# Side-chain changes in a nanobody designed against a YlxR domain

The target is a YlxR domain-containing protein from unclassified Chloroflexota.

Target sequence: MKHIPQRTCIACREVKPKRQLIRVVYSSATRIAEVDRSGRKPGRGAYLCSASSCWGKRLSKNRLEHVLRGRIGNENWADIVRSGAELTANVEERSLEVGDLE

Starting nanobody, numbered sequentially along the chain: EVQLQASGGGLVQPGGSLRLSCAASGILSNMFLASWYRQAPGKQREVVATIIFEDNTNYQDSVEGRFTISRDMAKNTVYLQMNSLKPEDTAVYFCNAYSPRKKGGDYWGQGTQVTVSS

All structures and mutation effects described here are computed predictions, not measurements.

## Trial 1: N58D

The N58D variant's predicted binding parallels that of the starting design. In the binder's CDR2, N58 rests against the target's K61 and W77. Aspartate, similar in size but negatively charged, keeps these contacts and adds a salt bridge to K61 and a hydrogen bond to target N74. The new bonds bring no clear gain, and the mutation is not kept.

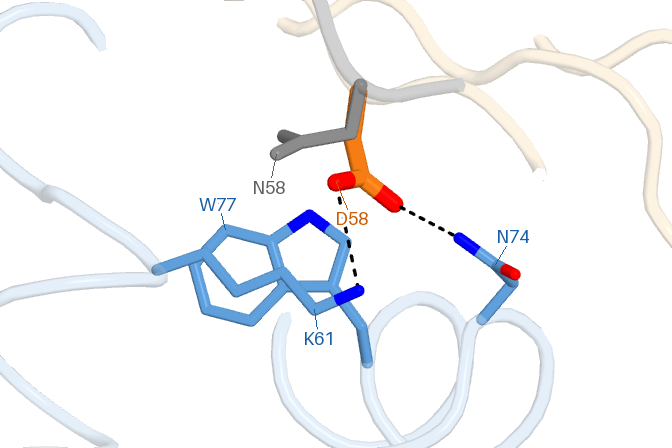
N58D beside target K61, N74 and W77, with the old side chain gray, the new one orange and target residues blue. Each close-up shows one of several predicted models, with close polar atoms joined by dashes; the discussion ignores those that don't recur across predictions.

## Trial 2: D106K

The binder bearing D106K is predicted to engage the target less tightly than the starting design does. D106, in CDR3, lies against the target's R82 and forms a salt bridge with it. Lysine puts one positive charge beside another, a likely source of repulsion, although the variant cannot be placed reliably enough to confirm this. D106 stays.

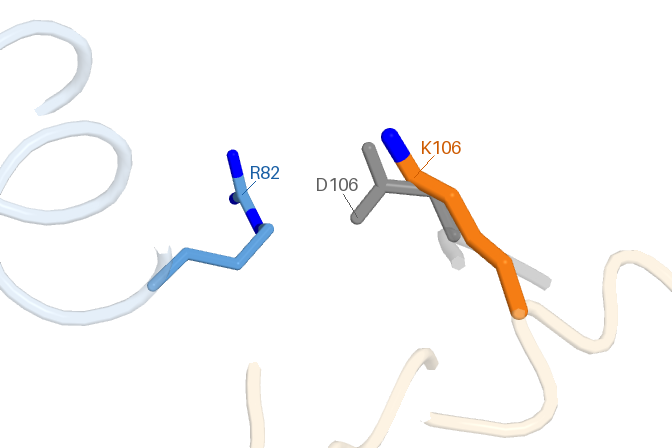
D106K with target R82.

## Trial 3: K102R

With K102R, modelled binding holds steady. The CDR3 lysine touches the target's E93, while the arginine variant makes a backbone hydrogen bond to the same residue. Either long, positive side chain seems acceptable here, and the starting design remains the best so far.

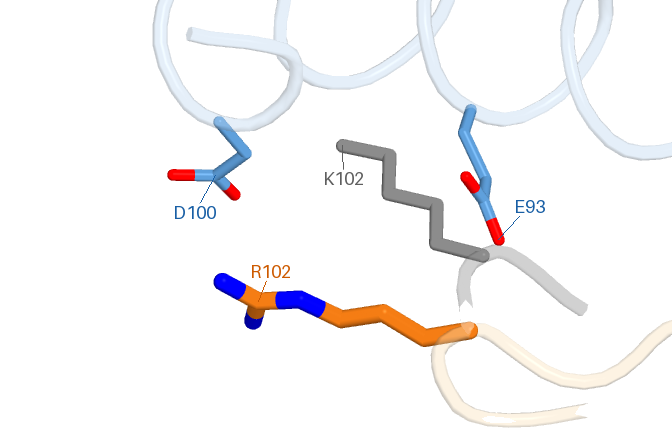
K102R with target E93 and D100, the old binder laid onto the new pose.

## Trial 4: N58K

Should the binder carry N58K, its affinity is expected to fall sharply. The asparagine's contacts with target K61 and W77 give way to an uncertain binding arrangement. Lysine is probably both too long for the site and wrongly charged for a neighbor of K61. It is discarded.

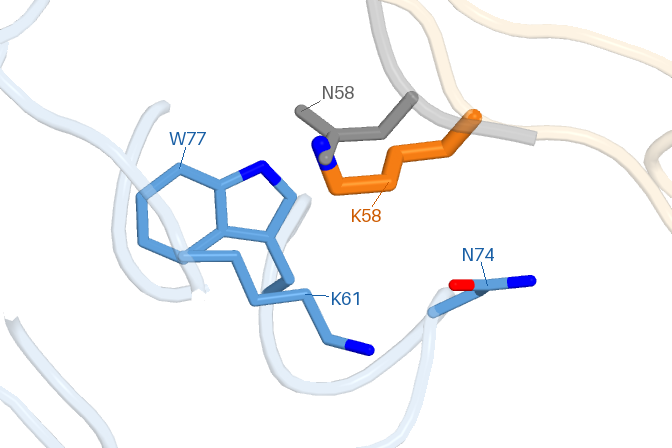
N58K with target K61, N74 and W77.

## Trial 5: D106Q

For predicted binding, D106Q is beneficial, and this variant becomes the best design so far. Glutamine still lies against the target's R82 but replaces the salt bridge with a hydrogen bond. The binder's Y37 and N96 lose their own hydrogen bonds to R82, so the contacts do not readily explain the gain. Apparently a neutral, polar partner can serve this arginine well.

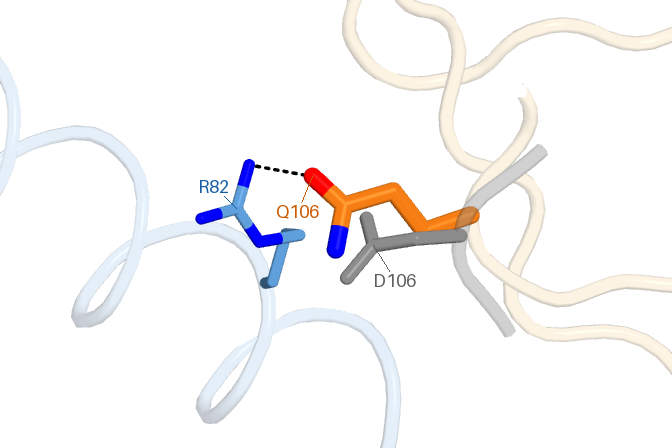
D106Q with target R82.

## Trial 6: F32L

The F32L variant greatly underperforms the best design so far in predicted binding. F32, in CDR1, covers the target's V81 and A85, whereas leucine reaches only A85. Both side chains are hydrophobic, so the loss suggests that this nonpolar helix surface needs the breadth of the aromatic ring. F32 is retained.

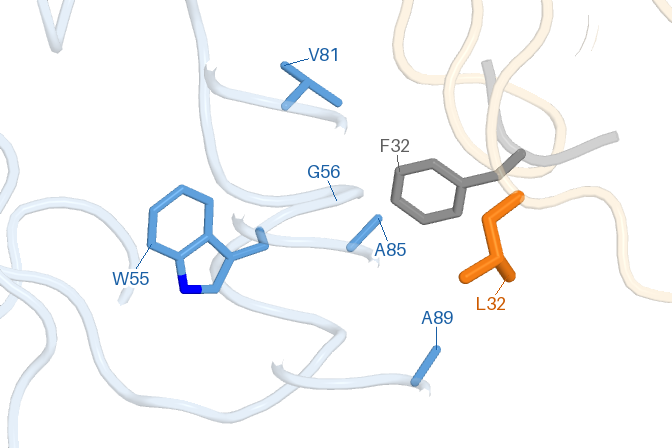
F32L with target W55, G56, V81, A85 and A89.

## Trial 7: N56T and R101H

The binder bearing N56T and R101H is predicted to engage the target far less tightly than the best design so far. Beforehand, N56 in CDR2 hydrogen-bonds to the backbone of target G56 and L59, and R101 in CDR3 forms a salt bridge with target E92. The variant has no dependable placement. Threonine may be too short to reach the loop, and histidine is mostly uncharged, but the two effects cannot be separated. Neither mutation is kept.

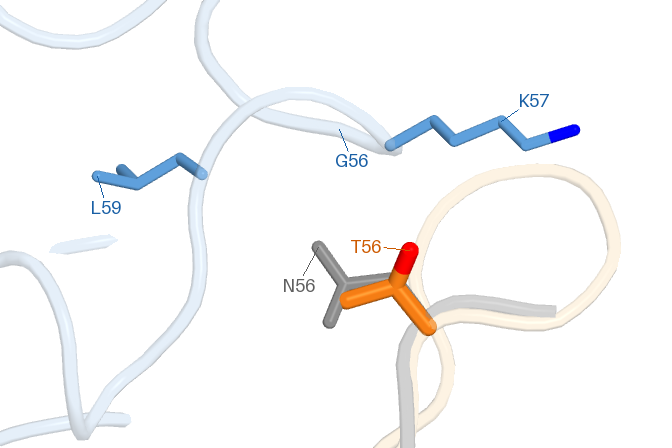
N56T with target G56, K57 and L59.

## Trial 8: N58D

With N58D, now added to the binder carrying Q106, modelled binding rises, and the mutation is carried forward. As in trial 1, aspartate keeps the contacts with target K61 and W77, forms a salt bridge with K61 and hydrogen-bonds to N74.

This time the binder's I52 also meets W77 and its Y59 gains a backbone hydrogen bond to N74, while its L33 leaves target A78. A slightly different seating may explain why a previously neutral mutation now helps.

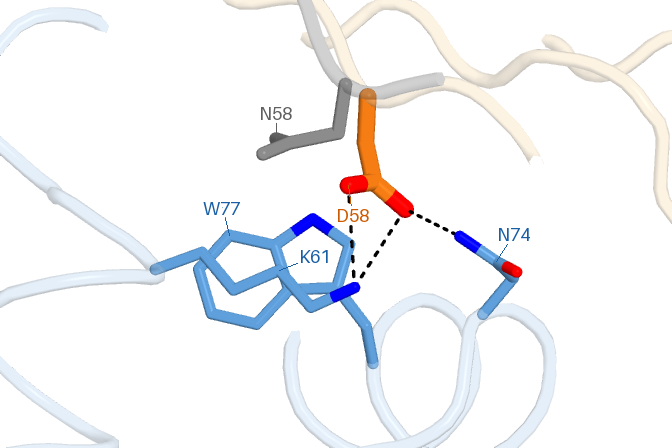
N58D with target K61, N74 and W77.

## Trial 9: R101K

Should the binder carry R101K, its affinity is expected to hold steady. In the best design so far, R101 only grazes the target's E93, and lysine makes no lasting contact. There seems to be little to lose at this point in CDR3, at least while the charge is preserved. R101 stays.

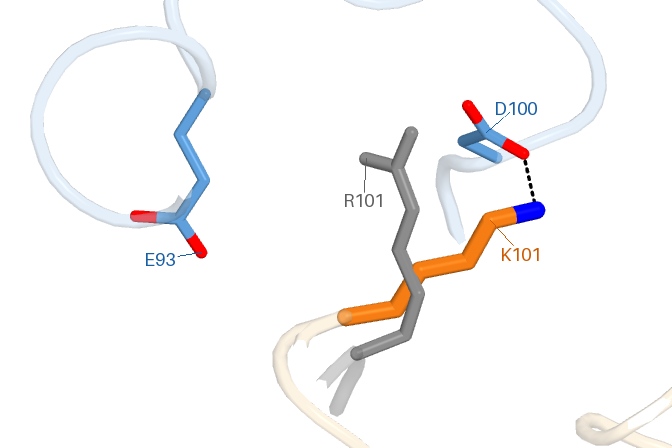
R101K with target E93 and D100.

## Trial 10: I52T and D58N

For predicted binding, I52T together with D58N is very harmful, and both are dropped. In CDR2, I52 fits against target G56, W77 and V81, while the smaller, polar threonine only brushes G56 and V81. N58 still touches target K61 and W77 but lacks the salt bridge and the hydrogen bond to N74.

The disturbance spreads: binder F32 loses V81 and A85, and binder F53 loses G56, although binder N56 picks up target K57. Undoing trial 8 should account for some of the decline, and weaker hydrophobic packing plausibly adds to it.

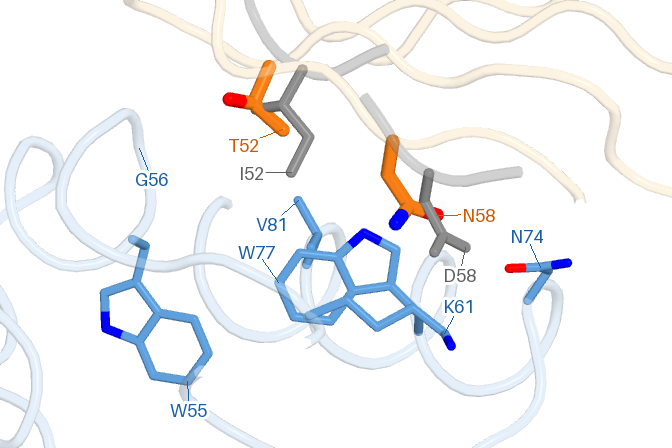
D58N and I52T with target W55, G56, K61, N74, W77 and V81.

## Trial 11: D58Y

The D58Y variant's predicted binding falls far short of the best design so far. Tyrosine removes the charge that pairs with target K61 and puts a large ring where aspartate fits against W77 and bonds to N74. The resulting complex is too uncertain to read, but crowding and lost polar bonds are likely causes. D58 stays.

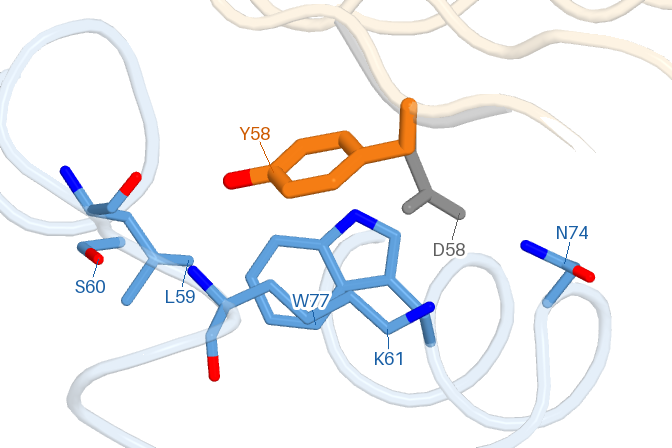
D58Y with target L59, S60, K61, N74 and W77, the variant laid onto the earlier design's pose.

## Trial 12: F53I

The binder bearing F53I is predicted to engage the target more tightly than the best design so far, and takes its place. F53, in CDR2, leans on G56 in a target loop, which isoleucine only just reaches. Less contact does not itself explain a gain, though a smaller side chain may let CDR2 settle more comfortably.

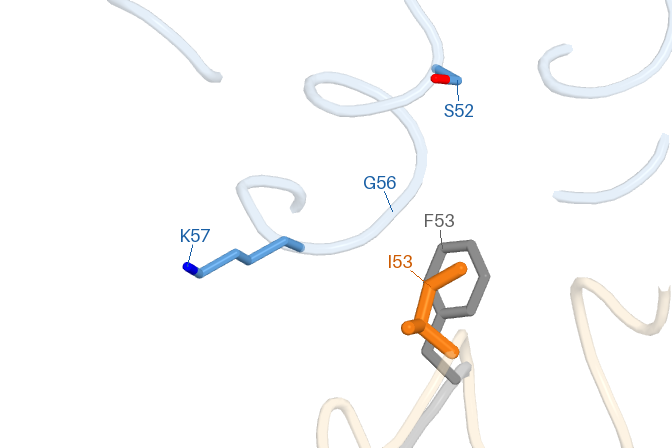
F53I with target S52, G56 and K57.

## Trial 13: A34S

With A34S, modelled binding is essentially unchanged. Neither alanine nor serine at this CDR1 position makes persistent contact with the target, so the added hydroxyl appears to have no partner across the interface. A34 is retained.

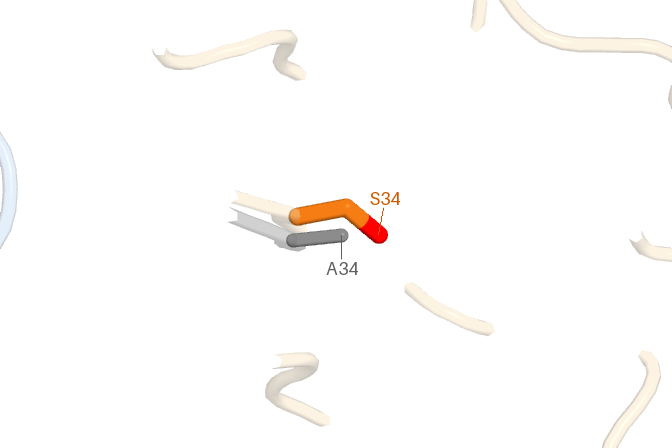
A34S, with no target residue close enough to be drawn.

## Trial 14: D58Y

Should the binder carry D58Y alongside I53, its affinity is again expected to fall steeply. Aspartate's contacts with target K61, N74 and W77 are replaced by no well-defined arrangement. Shrinking the binder's residue 53 evidently does not make tyrosine acceptable at 58, and it is discarded.

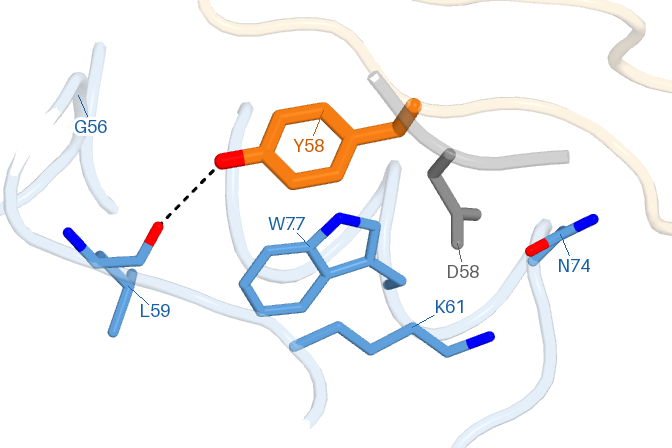
D58Y with target G56, L59, K61, N74 and W77.

## Trial 15: Q106F

For predicted binding, Q106F is strongly harmful. Q106 lies along the target's R82, whereas the phenylalanine variant cannot be positioned with confidence. Aromatic rings can stack on arginine, but this spot seems to prefer a slimmer, polar side chain without positive charge, as aspartate and glutamine both are. Q106 stays.

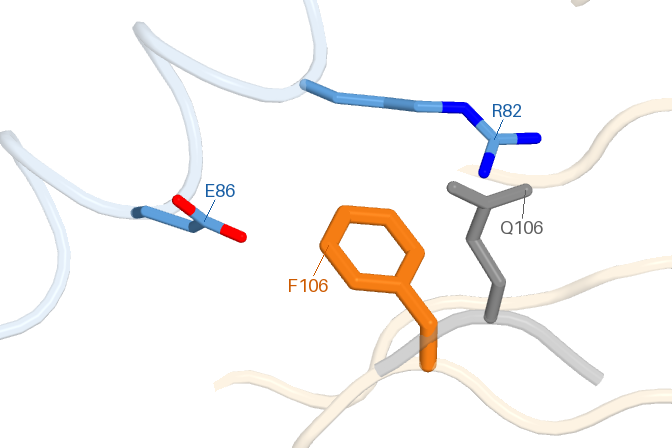
Q106F with target R82 and E86.

## Trial 16: N30Q

The N30Q variant matches the best design so far in predicted binding. Neither amide holds a steady target contact from this CDR1 position. A salt bridge appears elsewhere, between binder D61 and target R71, without a discernible benefit. The mutation is not kept.

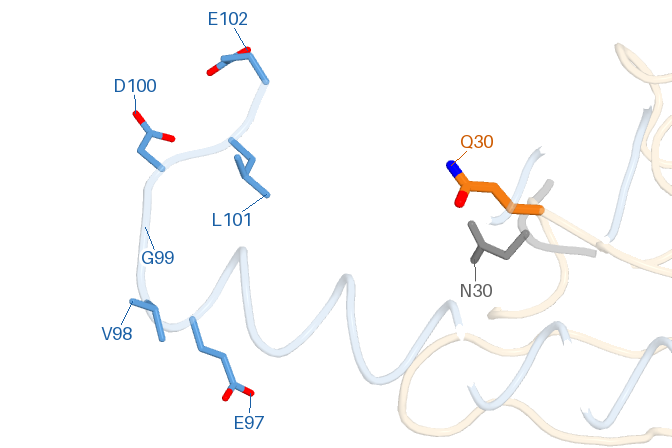
N30Q with the target's C-terminal residues E97 through E102.

## Trial 17: D58I

The binder bearing D58I is predicted to engage the target much less tightly than the best design so far. Isoleucine can reproduce neither aspartate's salt bridge to target K61 nor its hydrogen bond to N74, and the variant's placement is unreliable. Despite the neighboring target W77, a branched hydrophobic group seems ill suited to the site. D58 is retained.

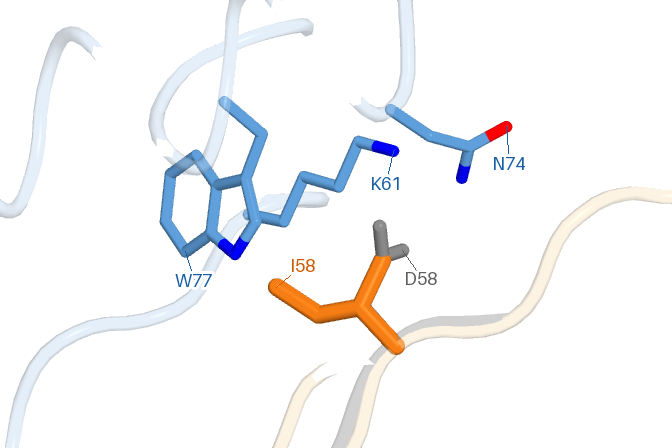
D58I with target K61, N74 and W77, the variant laid onto the earlier design's pose.

## Trial 18: D55G and Y98F

With D55G and Y98F, modelled binding rises, and both are kept. In CDR2, D55 has no stable target contact, while glycine lightly touches target G56 and K57. In CDR3, F98 rests against target R82 as tyrosine does, but gives up the hydrogen bond to its backbone. Binder I52 also loses target W77, and binder N56 loses its bond to the G56 backbone.

These contacts do not account for the gain. Glycine may ease the turn in CDR2, but neither mutation can be credited individually.

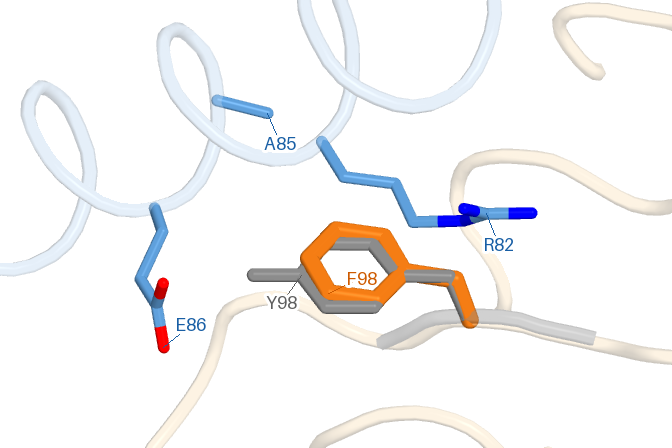
Y98F with target R82, A85 and E86.

## The best design overall

The design from trial 18 carries F53I, D55G, N58D, Y98F and D106Q. It is predicted to bind far better than the starting nanobody, with a confidently modelled interface.

Final sequence: EVQLQASGGGLVQPGGSLRLSCAASGILSNMFLASWYRQAPGKQREVVATIIIEGNTDYQDSVEGRFTISRDMAKNTVYLQMNSLKPEDTAVYFCNAFSPRKKGGQYWGQGTQVTVSS

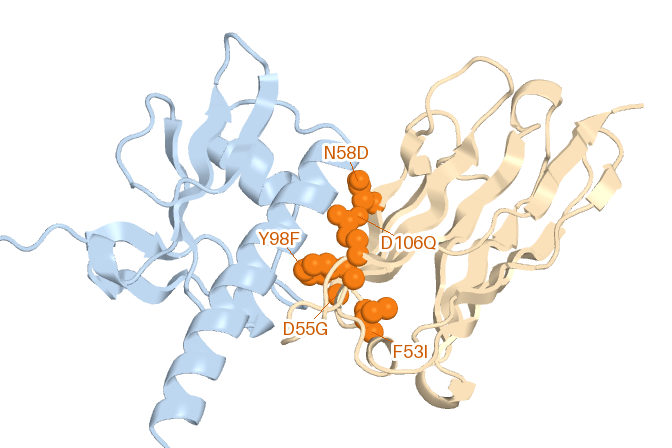
The whole final complex, with the target pale blue, the binder pale orange and side chains that differ from the start as orange spheres.

## What this target wants from a binder

The predictions favor hydrophobic cover for the target surface formed by W55, G56, V81, A85 and A89. Binder F32 is central, supported by L33, I52 and P100. Position 32 does much better with its ring than with leucine, whereas position 53 prefers isoleucine to phenylalanine.

Beside target K61, N74 and W77, they favor a short, polar residue at binder position 58, preferably aspartate once Q106 is present. Nearby, binder N56 and Y59 hydrogen-bond to target L59 and N74, and framework V47 touches N74 and E75.

Around target R82, they favor glutamine at binder position 106 and accommodate phenylalanine at 98, with framework Y37 hydrogen-bonding to both R82 and E75. Conservative changes at binder positions 30, 34, 101 and 102 matter little.

The changes to avoid, by these predictions, are lysine, tyrosine or isoleucine at binder position 58, and lysine or phenylalanine at 106. Threonine at 52 or 56 and histidine at 101 also deserve caution, though each appears only within a double mutation.